Q: Which surface of the target does the binder cover?

A: A mostly helical one on a TraR/DksA C4-type zinc finger protein from Acidimicrobiia, where nonpolar patches lie among charged and polar side chains. The minibinder covers it with its first and third helices. All structures and binding changes here are computed predictions, not observations.

Q: The target sequence is: MAPLTDTERSGLRDQLLDERVRMERQLASLERNFAELVESADLQPPDDEHDPDATTAYDRAQITSLATATRAQLVNVDRALAAIEDGLYGACERCGRSIGVARLQALPAATRCVTCAATG

The starting binder is: SRKSRRKFLANQIYDVYMPDIEDLIRRFERVGGGDEEDVKKARELLERAKELVEKGDVEQLEAIKAELEGFILEKMVGLEEQIKKKEAELQ

This is the structural model for those sequences.
């Protein structure tokens, strides 16, 4: 119910900055691994002994899914950082009520309170 | 090739799944009551993954990747429950 203290807001900002670095690094690794998979498939013809075409397609789908999720998380992190700069951080984007300190400490990039997050 | 497959798996484990586990541990600590047994298991998985990234074969890397994926999925559900519990206590 109480608004975030300056100390809490500063700590959450630091957590968001750390999270952005981690996700940028993760995304770069996923993109490199994807490129290596494509390059490897171009250099080797299909080999039925290990069924590499099926394994490679599965891996590409998994990387794509992970990268999409990581990009969505980066968007949320950047939105949360912008909200801190604008003085709006901690308010649910759907209903306007407080997201809550406990939720923000576990999920600093959350943009919705528990109720609005659950209704989709 | 098996060498390329090994490198792919090791990179994915080291660059994606292991940091995801470390981040999950930190999130439990921020909520103020992460299950001590879950943190212990996460740290054991990290140590096994670190060894297998350096020395494991393809089959061992596939197995630890599946363990890491399952642990992350299961414990994200547990994190949501702990957040709800903490929010109820603060009201």
């Amino acid at each position: 119910m109480a608004p975030l203290t300056d100390t809490e807001r500063s700590g959450l900002r630091d957590q968001l900055l750390d999270e952005r670095v981690r996700m940028e690094r993760q995304l770069a690794s996923l993109e490199r691994n994807f490129a290596e998979l494509v390059e490897s498939a171009d250099l080797q013809p299909p080999d039925d002994e290990h069924d590499p075409d099926a394994t490679t397609a599965y891996d590409r789908a998994q990387i794509t899914s992970l990268a999409t999720a990581t990009r969505a998380q980066l968007v949320n992190v950047d939105r949360a950082l912008a909200a801190i700069e604008d003085g709006l951080y901690g308010a649910c984007e759907r209903c306007g009520r407080s997201i809550g300190v406990a939720r923000l400490q576990a999920l600093p990039a959350a943009t919705r309170c528990v109720t609005c997050a659950a209704t989709g | 090739s098996r060498k390329s497959r090994r490198k792919f798996l090791a990179n994915q484990i080291y660059d994606v799944y292991m940091p995801d586990i470390e981040d999950l541990i930190r999130r439990f600590e921020r909520v103020g009551g992460g299950d001590e047994e879950d943190v212990k298991k996460a740290r054991e998985l990290l140590e096994r993954a670190k060894e297998l990234v350096e020395k494991g074969d393809v089959e061992q890397l596939e197995a630890i990747k599946a363990e890491l994926e399952g642990f992350i999925l299961e414990k994200m559900v547990g994190l949501e429950e702990q957040i709800k519990k903490k929010e109820a206590e603060l009201q």

What do the binder swaps V16→Y and Y17→F do?

A: Predicted affinity rises, so this mutant becomes the parent sequence, the one that new swaps are made in and compared with. Y16 keeps valine's contacts with target Q26 and L30, reaches L66, and adds hydrogen bonds to T70 and, through the backbone, Q26. F17 trades a hydrogen bond to target Q62 for contact with L66. Better cover of these leucines probably helps, though neither swap is isolated.

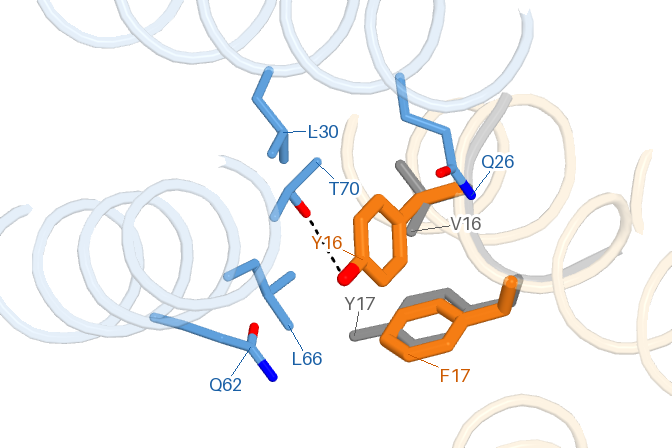
V16→Y and Y17→F, old side chains gray and new ones orange, with target Q26, L30, Q62, L66 and T70 in blue. Throughout, dashed lines are the polar contacts of just the one model drawn; the description keeps to bonds found in a majority of the models.

Q: What about K65→Y in the third helix?

A: The mutant is far less likely to bind, by the model. Lysine hydrogen-bonds to target Q62, and a rigid ring may not fit there, but the mutant cannot be placed reliably enough to tell.

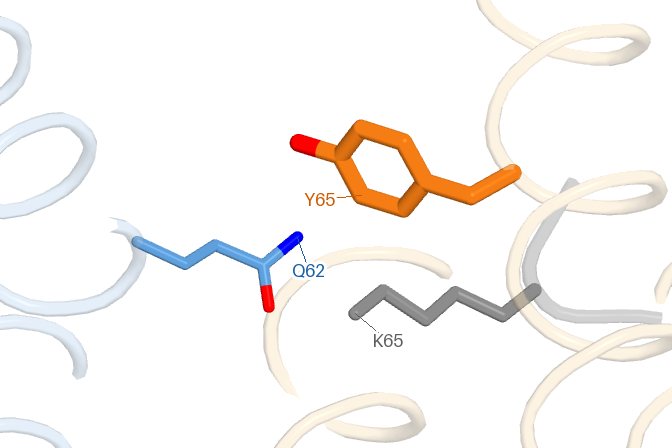
K65→Y, overlaid on the parent's pose, with target Q62.

Q: And E87→Q?

A: The modelled interaction gets stronger, and the swap is kept. Glutamate only grazes target I99, R103 and V114, whereas glutamine hydrogen-bonds to the I99 backbone, plausibly because its amide can donate a hydrogen. Binder R27 also settles against target A106.

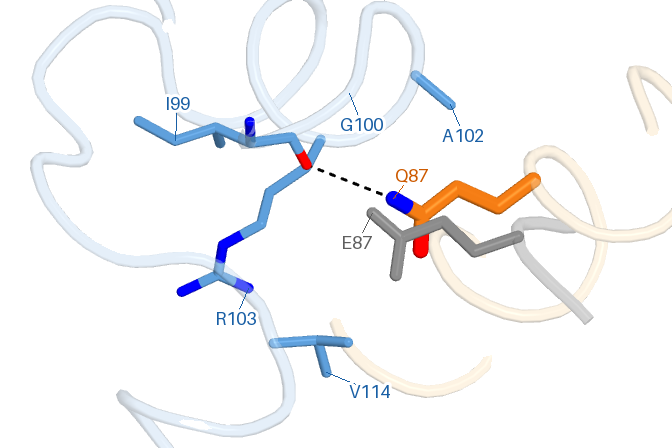
E87→Q with target I99, R103 and V114.

Q: How do S4→R and D20→E fare?

A: Predicted affinity is about the same, so neither is kept. R4 gains a hydrogen bond to target S40, and E20 preserves aspartate's salt bridge to target R22 and hydrogen bond to Q26. Binder Y16 loses its bond to target T70, perhaps offsetting the gain.

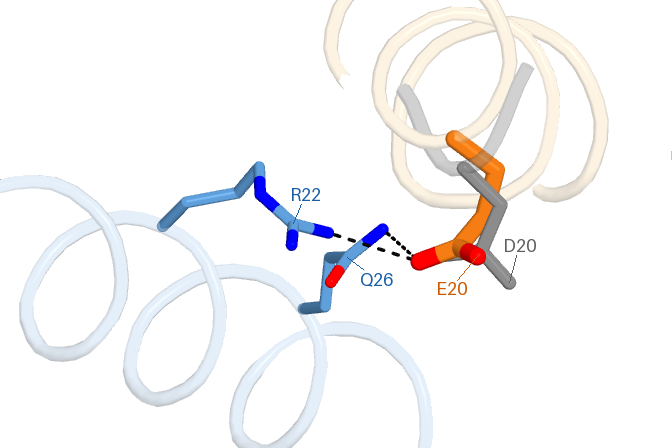
D20→E with target R22 and Q26.

Q: And D20→E with K55→N?

A: This scores level with the parent sequence, which stays. Neither residue at binder position 55 holds onto the target. E20 again does aspartate's job, and Y16 again loses its bond to target T70.

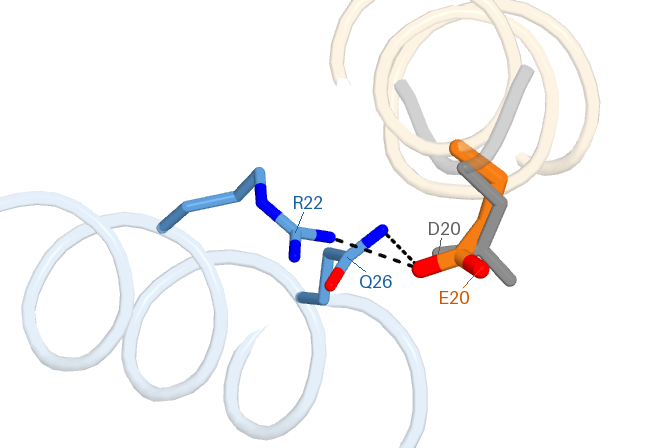
D20→E beside target R22 and Q26.

Q: What happens with E80→A and K84→I?

A: Predicted affinity falls sharply. Alanine gives up the salt bridge to target R103, while isoleucine still rests on target V114. Binder R27 and R30 also stop packing against target A106 and Q105. The missing charge pair is a likely cause, though it is not isolated.

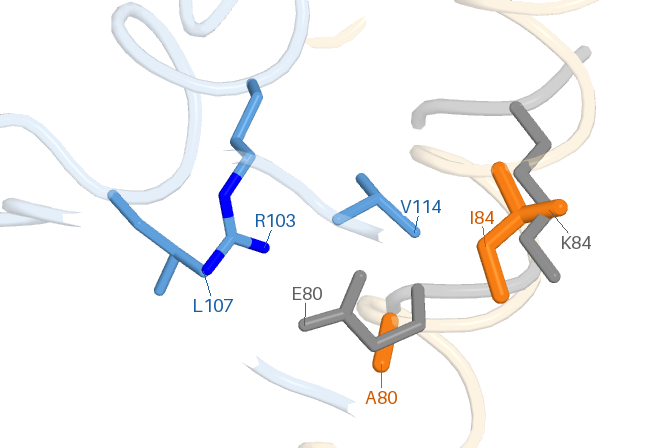
E80→A and K84→I with target R103, L107 and V114.

Q: What of E62→D with Q87→E?

A: The mutant scores far below the parent sequence and has no reliable placement. Binder E62 has no lasting target contact, and Q87→E removes the amide that bonds to the backbone of target I99. Yet earlier designs dock with E87, so that alone does not explain the result.

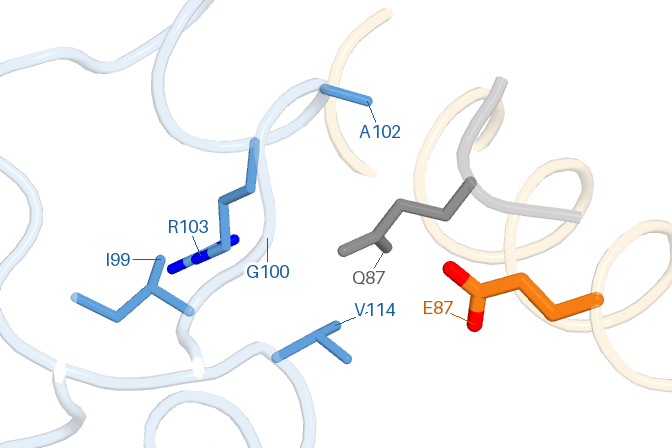
Q87→E, overlaid on the parent's pose, with target I99, R103 and V114.

Q: And V31→I with E80→Q?

A: The modelled interaction gets much weaker, and the binder sits differently. I31 loses valine's contact with target A106, and Q80 merely brushes target A102 instead of pairing with R103. Added bulk, lost charge or both could be responsible.

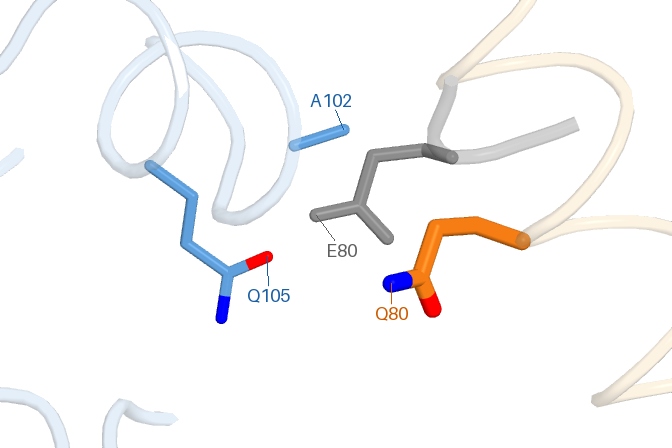
E80→Q with target A102 and Q105, the old binder overlaid on the new pose.

Q: What does P19→N do?

A: Predicted affinity is much lower. Proline lies against target R22, whereas asparagine finds no stable partner and the binder shifts. Proline's ring may supply both packing and a helix shape that suits this surface.

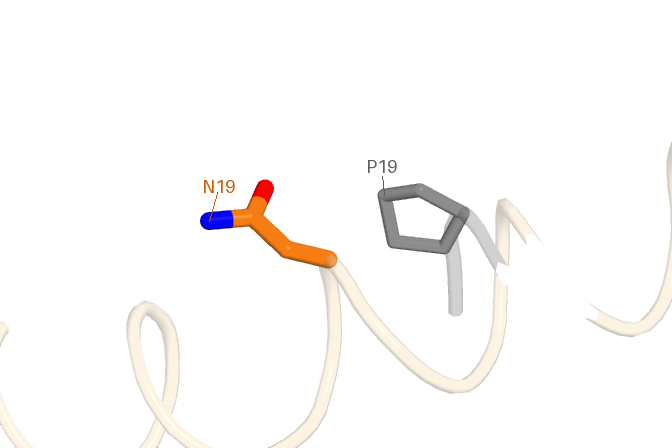
P19→N, the old binder overlaid on the new pose.

Q: How about D20→E with E37→P?

A: Predicted affinity is higher, and both swaps enter the parent sequence. The contacts do not explain it: E20 keeps target R22 and Q26, P37 has no steady partner, and binder Y16 and Q87 lose their hydrogen bonds to target T70 and I99. Since the other D20→E pairings change little, proline may help by shaping the second helix, but it is not tested alone.

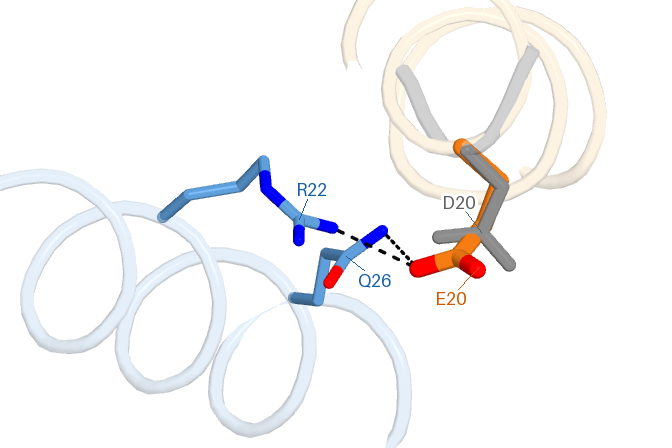
D20→E near target R22 and Q26.

Q: And D23→W with R27→A?

A: Predicted affinity hardly moves, so the parent sequence stands. Tryptophan gives up a salt bridge to target R22 but lies against E19, R22 and L107, hydrogen-bonding to E19. Alanine still touches target A106 but loses arginine's bond to that backbone and its salt bridge to E19. Binder L79 also leaves target A106. New packing and relief of like-charge repulsion may balance these losses.

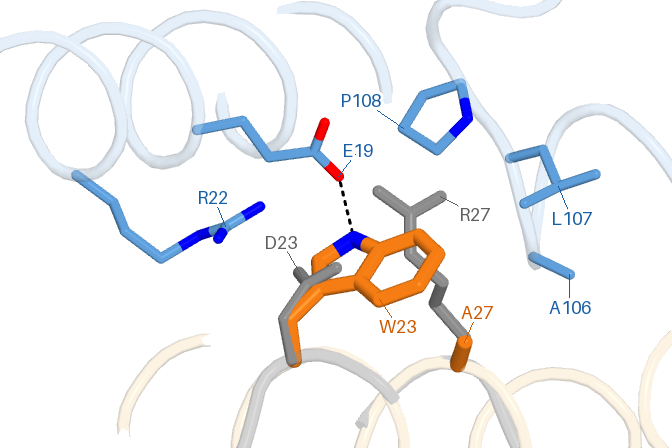
D23→W and R27→A with target E19, R22, A106 and L107.

Q: What about F8→Y?

A: The modelled interaction is essentially unchanged, and F8 stays. Both rings nestle against target N33, L37, D59 and I63, so the hydroxyl seems to add nothing.

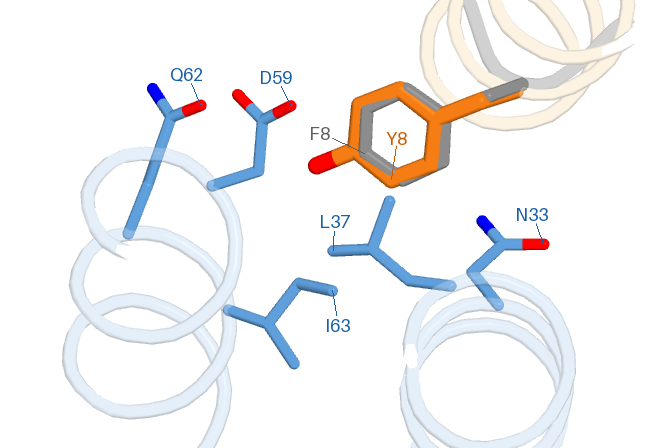
F8→Y with target N33, L37, D59 and I63.

Q: And R5→E with F8→L?

A: By the model, binding becomes far less likely. Reversing the charge removes the salt bridge to target D59, and the smaller leucine no longer reaches target I63. Either loss could matter, and a new hydrogen bond from binder N11 to target N33 does not compensate.

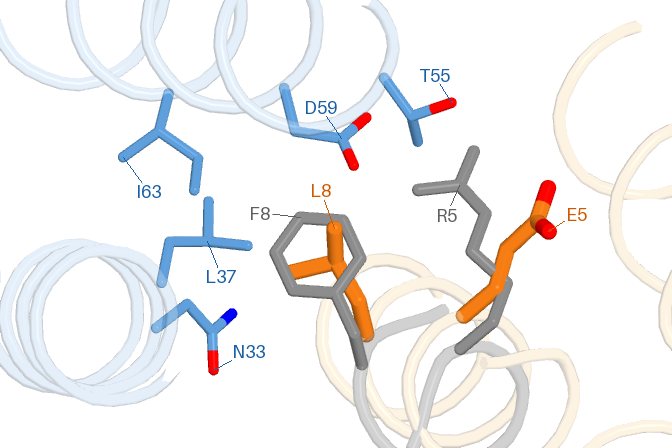
R5→E and F8→L with target N33, L37, D59 and I63.

Q: How does L79→F fare?

A: It scores below the parent sequence. Phenylalanine adds target L107 to leucine's contact with A106, and binder Q87 regains its bond to target I99, but binder K86 leaves target A102. The larger ring may nudge the helix out of its best fit.

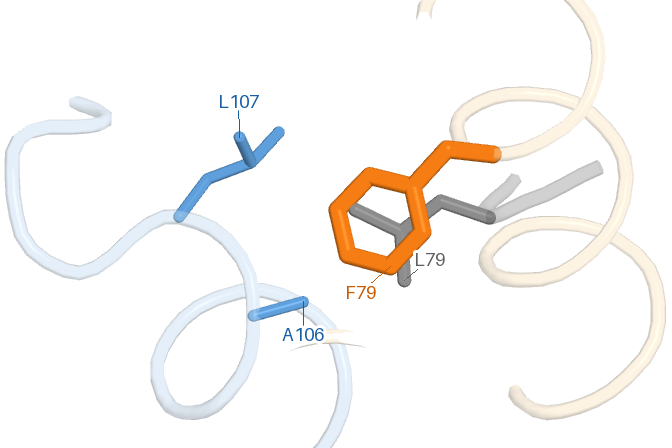
L79→F with target A106 and L107.

Q: What comes of D15→V with E69→D?

A: Predicted affinity falls steeply, and no dependable arrangement emerges. In the parent sequence, D15 hydrogen-bonds to target S29, and E69 to target Q62. Valine's side chain cannot make such a bond and aspartate may be too short, but their effects cannot be separated.

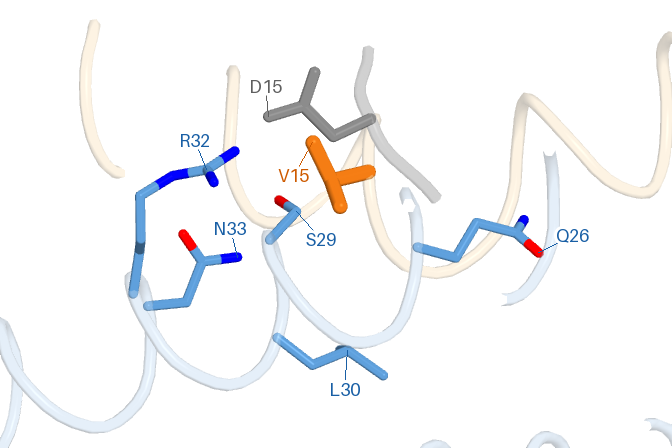
D15→V, overlaid on the parent's pose, with target S29 and its neighbours.

Q: And I83→F?

A: The modelled interaction gets far weaker. Isoleucine fits among target A102, R103, A106 and L107, while phenylalanine keeps only the alanines. Binder R30 and K86 also lose their packing against target Q105 and A102. The ring seems ill-shaped for this site.

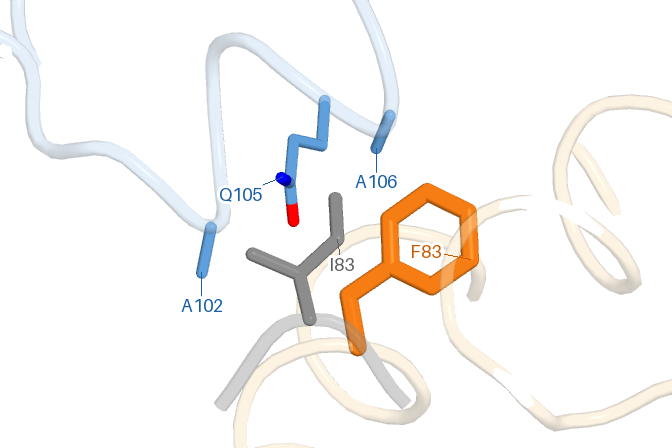
I83→F with target A102, Q105 and A106, the old binder overlaid on the new pose.

Q: What about K7→R with Y16→F?

A: Predicted affinity is far lower, and the binder is repositioned. Position 7 loses a faint touch on target E36. F16 keeps target Q26 and L66 but leaves L30 for M23, A69 and T70. Tyrosine's hydroxyl may help set the ring's position, but its bond to target T70 is already absent in the parent sequence, so the cause is unclear.

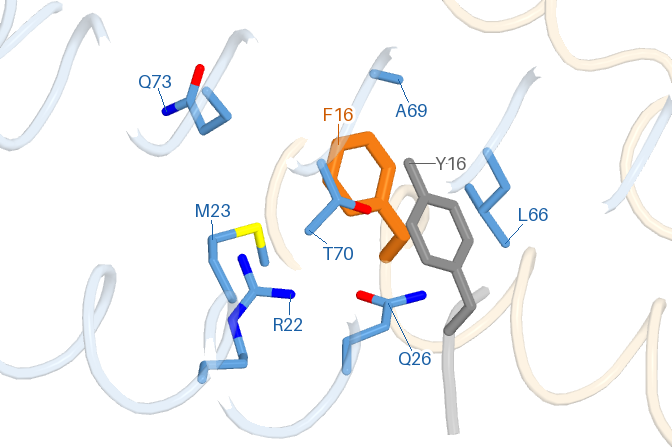
Y16→F with target M23, Q26, L66, A69 and T70.

Q: And F17→G with Q87→I?

A: The mutant scores below the parent sequence. Glycine abandons target L66 and may loosen the helix, while position 87 moves from target A102 to V114. Either could outweigh a new hydrogen bond from binder Q12 to target N33.

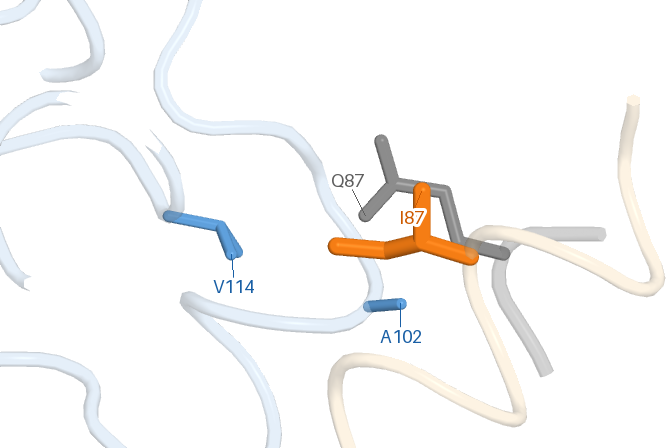
Q87→I with target A102 and V114.

Q: Which design comes out best overall?

A: The one carrying V16→Y, Y17→F, D20→E, E37→P and E87→Q. Its predicted affinity is far higher than the starting binder's, and its interface is modelled with confidence.

Its sequence is: SRKSRRKFLANQIYDYFMPEIEDLIRRFERVGGGDEPDVKKARELLERAKELVEKGDVEQLEAIKAELEGFILEKMVGLEEQIKKKQAELQ

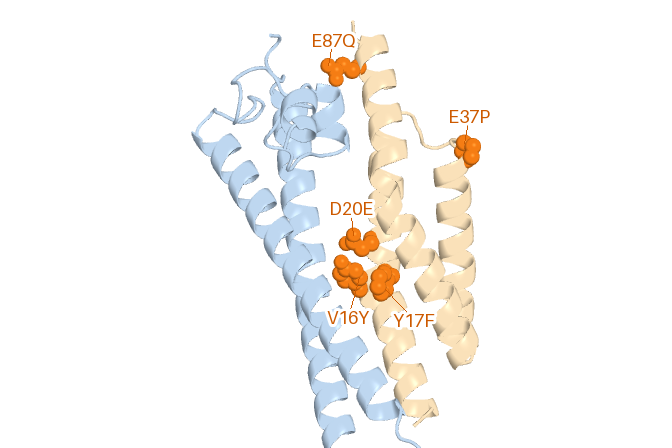
The final complex, target pale blue and binder pale orange, with side chains that differ from the start as orange spheres.

Q: What does this target want from a binder?

A: On the first helix, the predictions favor aromatic rings: phenylalanine or tyrosine at 8 against target L37 and I63, and Y16 and F17 over the patch formed by target L30 and L66. Polar partners surround them: R5 for target D59, D15 for target S29, and either acid at 20 for target R22 and Q26. Proline is preferred to asparagine at 19.

On the third helix, they favor aliphatic L79 and I83 around target A106, an acid at 80 for target R103, glutamine at 87, and K65 and E69 within reach of target Q62.

They disfavor aromatic rings at binder positions 65, 79 and 83 and, judging from paired swaps, neutralizing 80 or reversing the charge at 5. Extra contacts alone do not ensure higher predicted affinity, since a gain at one position can cost a contact elsewhere.